A nanobody and its mutants against an SRPBCC domain-containing protein

The starting design was a 123-residue nanobody that lay with all three binding loops against its target, an SRPBCC domain-containing protein from Bacteroidota.

Target sequence: MTTNHFTISFLVPQTPQQVFDAINNVPAWWAEDFKGASHQQGDEFEVRFFTDVHYSRHRLEEVIPAKKIVWVVTDSCLNFLQNKNEWTGTKMVFDILDDGGQTRLVFTHLGLTHEIECFNDCSHGWTQFLLHSLKNYITTGKGNPNVLNKEITDKEELIHSCN

Starting nanobody: EVQLVESGGGLVQPGGSLRLSCAASGFDNFWNYFIGWVRRAPGKGEELVARILPIFGITYYADSVKGRFTISADISKNTAYLQMNSLRVEDTAVYYCARGRHEHRVRGPNTIWGQGTLVTVSS

Residues are numbered sequentially along each chain, not by an antibody scheme. In CDR1, Trp31 and Asn32 rested on the target's helical Phe129, and Asn32 also hydrogen-bonded to the target loop from Asn144 to Asn146. In CDR2, Leu53, Ile55, Phe56 and Ile58 covered a hydrophobic patch that included target Phe50, Val53 and Phe80. CDR3 met a more polar surface around target Thr51, Asp52 and Glu151. All structures and binding changes were computed, and none was checked by experiment.

Following W31S+H102S, the complex was predicted to be far less stable than that of the starting design, the initial reference. Binder Trp31 had lain against target Gln128 and Phe129, hydrogen-bonding to the former, while binder His102 had touched target Thr51. Serine could hardly replace either ring, but the mutant could not be placed reliably enough to tell.

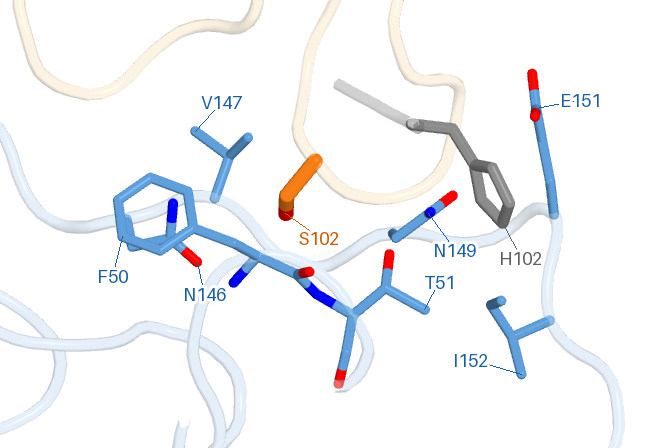
H102S laid onto the reference pose, with the old side chain gray, the new one orange and target residues, including Thr51 and Ile152, blue. Each close-up shows one of several predicted models, with close polar atoms joined by dashes; the description keeps to bonds found in a majority of the models.

Once N32Y+F56I was introduced, the nanobody became a much weaker predicted binder, with no dependable pose. It gave up both the amide that held the target's Asn144 and Pro145 backbone and the ring that lay among target Phe50, Val53 and Phe80.

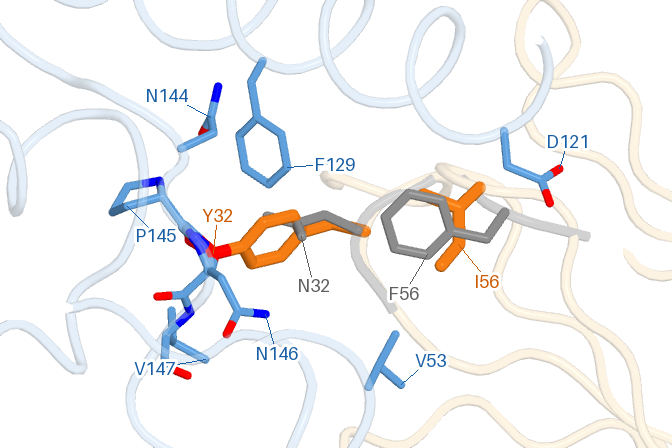
N32Y+F56I with target Val53, Phe129 and Asn144.

Upon N32V+F56N, the complex was expected to form far less readily, and its geometry was uncertain. Valine has no side-chain hydrogen bonds to offer the target loop, and asparagine is a poor partner for a hydrophobic patch, so either mutation could have been responsible.

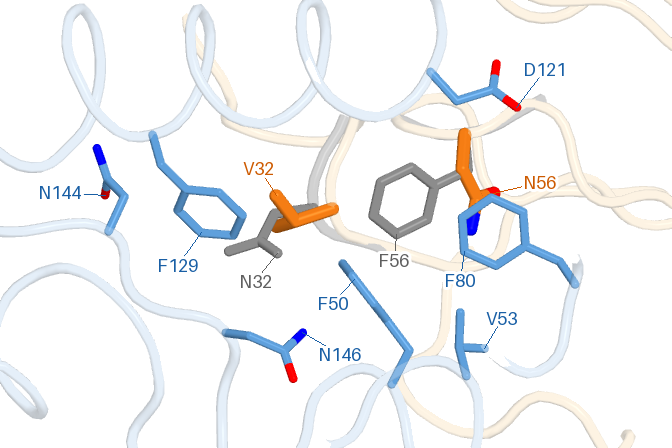
N32V+F56N laid onto the reference pose, near target Phe50, Phe80 and Asn146.

Introduced into the reference, W31Q+H102K was a large setback for predicted binding. No trustworthy arrangement emerged. As in the first mutant, the indole against target Gln128 and Phe129 was gone, and a flexible amide may have been no substitute.

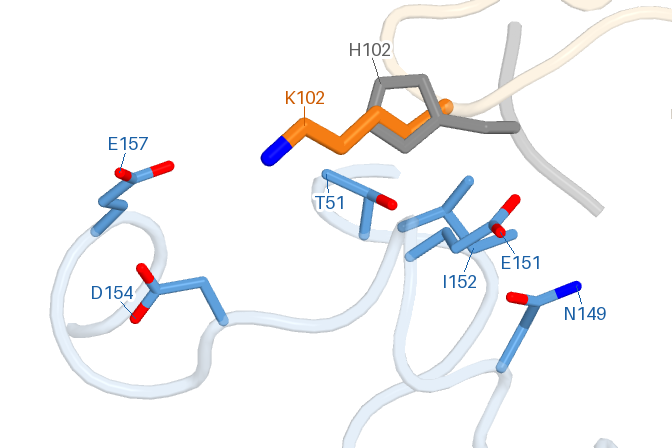
H102K near target Thr51, Glu151 and Asp154.

Following Y33L+I58K, the modelled complex was far less stable and had no clear orientation. Binder Tyr33 had only grazed target Phe50, though it may have supported its own loop. At binder position 58, a charged side chain replaced the hydrocarbon that had leaned on target Phe80.

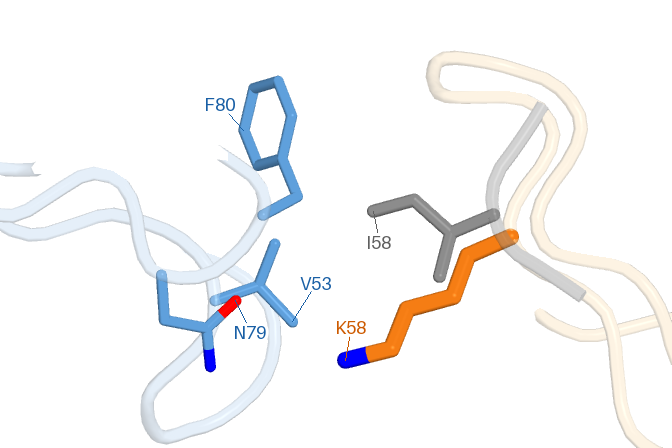
I58K beside target Val53, Asn79 and Phe80.

With L53I+H102S, the nanobody was predicted to bind neither more tightly nor more weakly, and the reference stood. Binder Ile53 kept leucine's contacts with target Phe50 and Val53, while binder Ser102 met target Ile152 instead of Thr51. This tolerance of H102S suggested that W31S had done the damage in the first mutant.

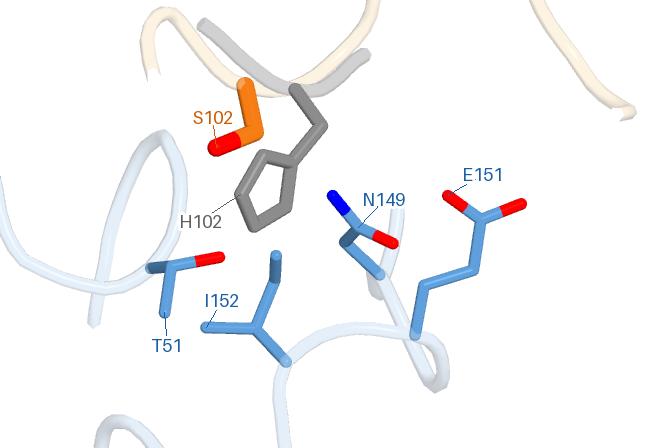
H102S with target Thr51, Asn149, Glu151 and Ile152.

Upon W31K+I55L, the complex was computed to form far less readily, and new contacts could not be assigned. Binder Trp31 and Ile55 had shared the target helix at Gln128 and Phe129. Lysine lacks a flat face and leucine branches at a different carbon, so both may have fitted it poorly.

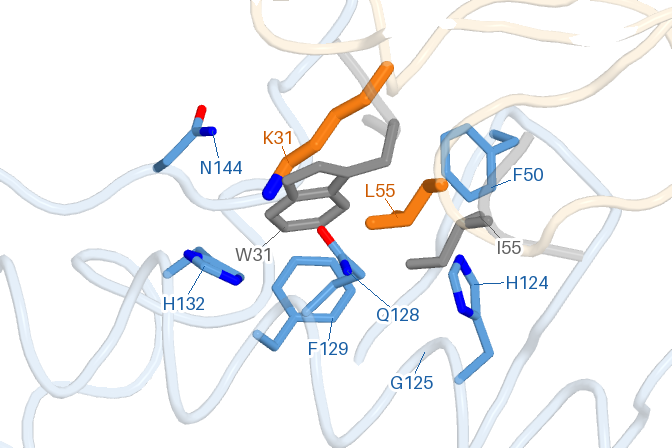
W31K+I55L against target Gly125, Gln128 and Phe129.

N32Y+I55A was a severe setback for modelled binding and left the pose unresolved. Tyrosine probably crowded the site of binder Asn32, and alanine may have been too short to fill the space between target Phe50 and the helix.

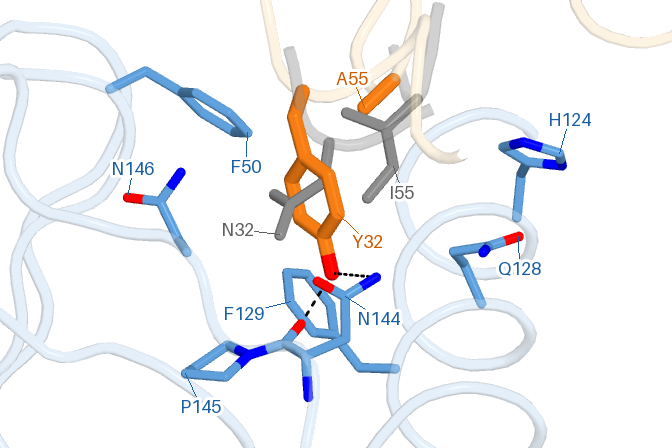
N32Y+I55A with target Phe50, Phe129 and Pro145.

Following I55G+H102L, the complex was predicted to be less stable, although the fall was smaller. Glycine removed the side chain facing the target helix, and leucine replaced the histidine beside target Thr51. Without a reliable structure, the milder penalty went unexplained.

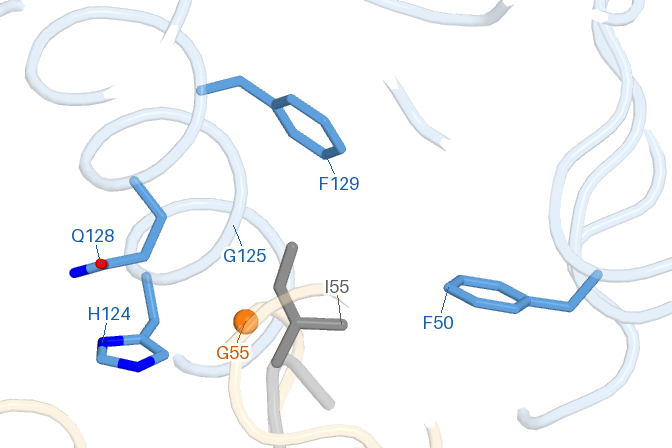
I55G opposite target Phe50, Gly125 and Phe129.

Once R101S+G108T was introduced, the nanobody became a tighter predicted binder and the new reference. Binder position 101 traded its packing against target Val147 for backbone hydrogen bonds to target Thr51 and Asn149. Where glycine had scarcely reached target Glu151, binder Thr108 pressed against it and made a hydrogen bond, and binder Asn110 bonded to it too. This polar network plausibly supplied the gain, though neither mutation was tried alone.

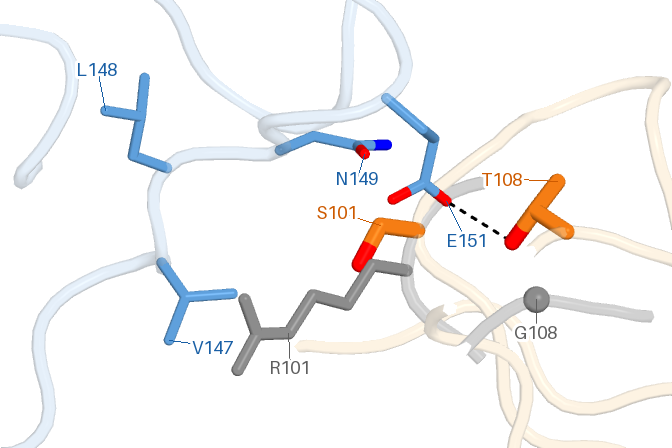
R101S+G108T along target Val147, Asn149 and Glu151.

Upon I55Y+N110R, the complex was expected to form far less readily than with the new reference, and no convincing pose remained. Tyrosine was probably too bulky for the close approach to target Gly125. Arginine, despite its complementary charge, may not have reproduced the hydrogen bond from binder Asn110 to target Glu151.

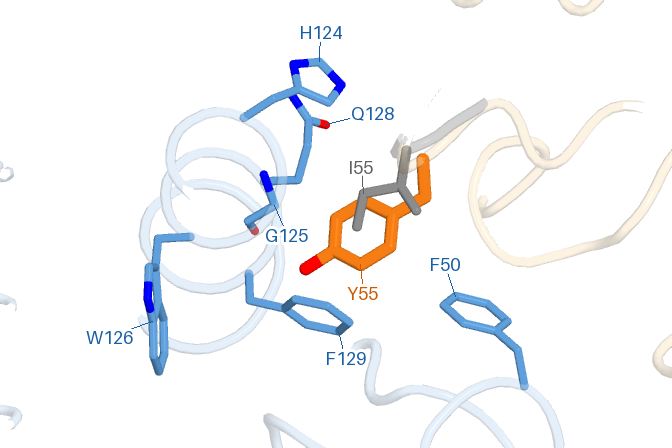
I55Y beside target His124, Gly125 and Phe129.

Introduced into the reference, I55T+E103Y was a setback for predicted binding. Binder Thr55 kept most of isoleucine's contacts and added a main-chain hydrogen bond with target Gly125, but lost target Gln128. Binder Tyr103 removed a like charge near target Asp52 and reached target Val53. These apparent gains did not explain the result, although burying threonine's hydroxyl among aromatic rings may have been costly.

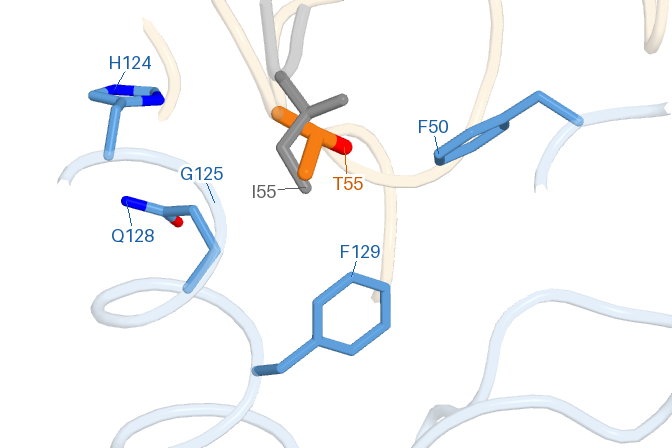
I55T with target Phe50, Gly125, Gln128 and Phe129.

Following S101Q+H102I, the modelled complex was about equally stable, and the pair was not kept. Binder Gln101 retained the backbone bond to target Thr51 but exchanged the one to Asn149 for contact with Val147. Binder position 102 shifted from target Ile152 to Asn149 and Glu151. This stretch of CDR3 seemed to have several comparable arrangements.

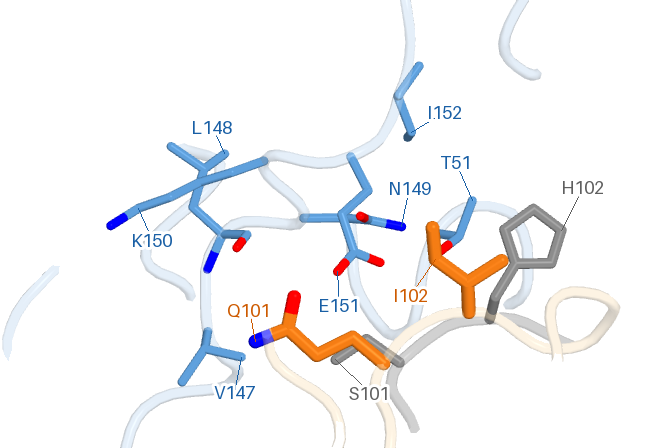
S101Q+H102I near target Thr51, Val147, Asn149 and Glu151.

With D28T+E103A, the nanobody became neither a tighter nor a weaker predicted binder, leaving the reference unchanged. Binder position 28 lost its hydrogen bond to target Asn144, while alanine removed the negative charge near target Asp52. The effects may have cancelled, or both may have been small.

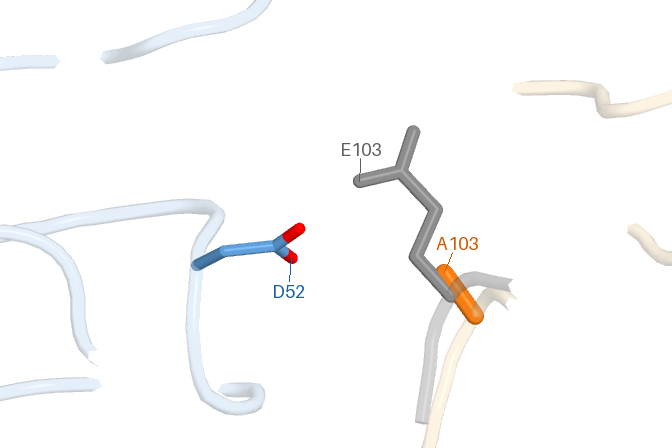
E103A beside target Asp52.

Upon I58A+R105Q, the complex was computed to form far less readily. Binder Ala58 hardly reached target Phe80, and binder Gln105 made no lasting contact where arginine had lain near target Lys155. Since relieving that repulsion should have done little harm, the lost packing was the likelier cause, in keeping with the mutant containing I58K.

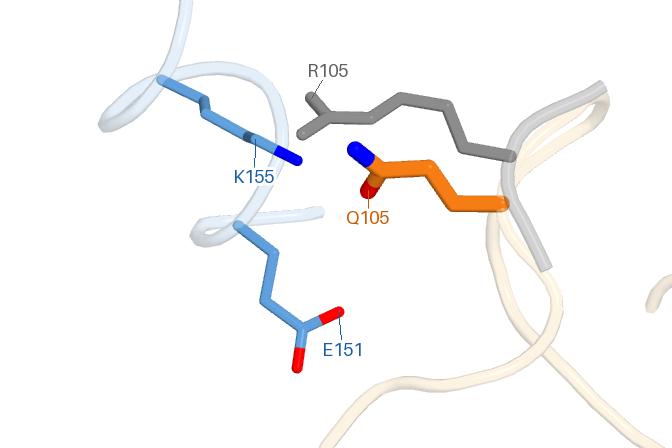
R105Q with target Glu151 and Lys155.

I55V+F56W was an improvement for predicted binding and became the reference. Binder Val55 preserved isoleucine's contacts, including the backbone hydrogen bond to target His124. Binder Trp56 kept target Phe50, Val53 and Phe80, left Asp121, and extended to Phe49 and His54 on the target's strands. The larger ring probably covered the patch more fully, though valine's share could not be separated.

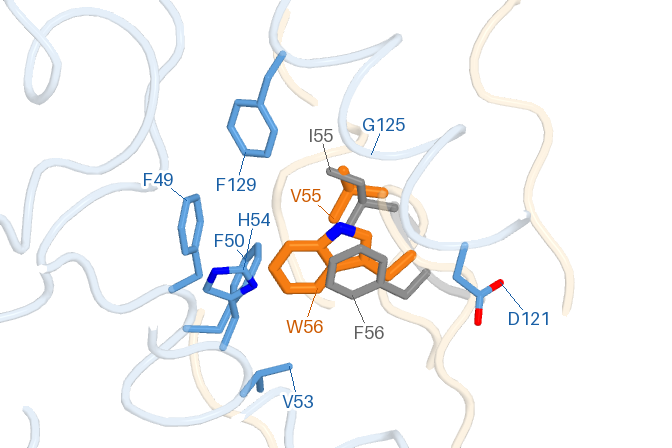
I55V+F56W among target Phe49, Phe50, Val53, His54 and Phe129.

Following N29D+S101R, the complex was predicted to be more stable, and both mutations were carried forward. Binder Asp29 rested on target Asn144 as asparagine had, while the restored Arg101 gave up a hydrogen bond to target Asn149 and again lay against Val147. These modest changes did not clearly explain the gain, but they suggested that the earlier improvement had not depended on serine.

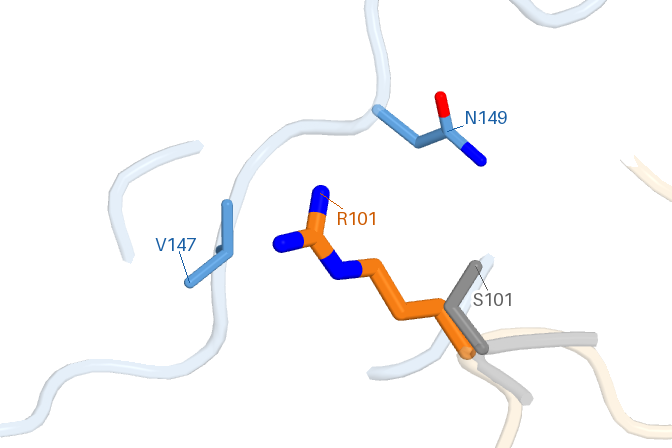
S101R beside target Val147 and Asn149.

Once N32S+P54L was introduced, the nanobody became a far weaker binder in the model. Binder Ser32 lost target Phe129 and the hydrogen bonds to the Asn144 and Pro145 backbone, presumably for lack of reach. Binder position 54 only brushed target His124 before and after, although removing proline may have loosened CDR2.

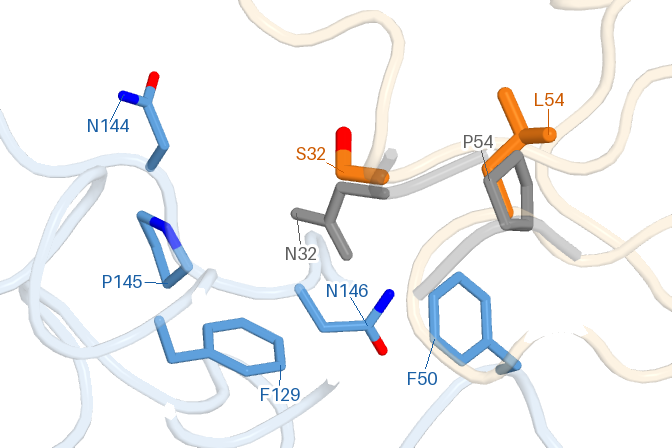
N32S+P54L with target Phe50, Phe129, Asn144 and Pro145.

The best design overall differed from the start by N29D+I55V+F56W+G108T. It was predicted to bind far better, with a confidently modelled interface.

Final nanobody: EVQLVESGGGLVQPGGSLRLSCAASGFDDFWNYFIGWVRRAPGKGEELVARILPVWGITYYADSVKGRFTISADISKNTAYLQMNSLRVEDTAVYYCARGRHEHRVRTPNTIWGQGTLVTVSS

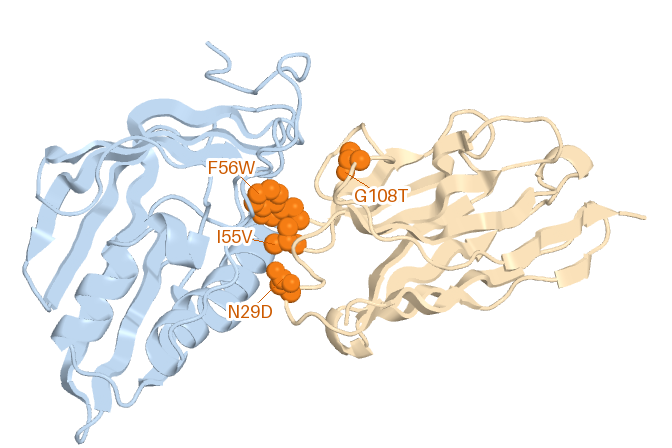
The final complex, with the target pale blue, the binder pale orange and side chains that differ from the start as orange spheres.

For this target, the predictions favored a binder anchored through CDR1 and CDR2, although the paired mutations made each assignment an inference. They favored tryptophan at binder position 31 against the target helix, and asparagine at 32 to hold the neighboring loop's backbone. In CDR2 they favored a nonpolar, beta-branched valine or isoleucine at 55, a large aromatic ring at 56, and isoleucine's hydrophobic bulk at 58 against target Phe80. CDR3 accepted more variety from 101 to 103 and appeared to benefit from neutral hydrogen-bonding side chains at 108 and 110, near target Glu151. The changes to avoid were replacing binder Trp31 or Asn32, making 55 tiny, bulky, polar or differently branched, removing the ring at 56, and shortening or charging 58.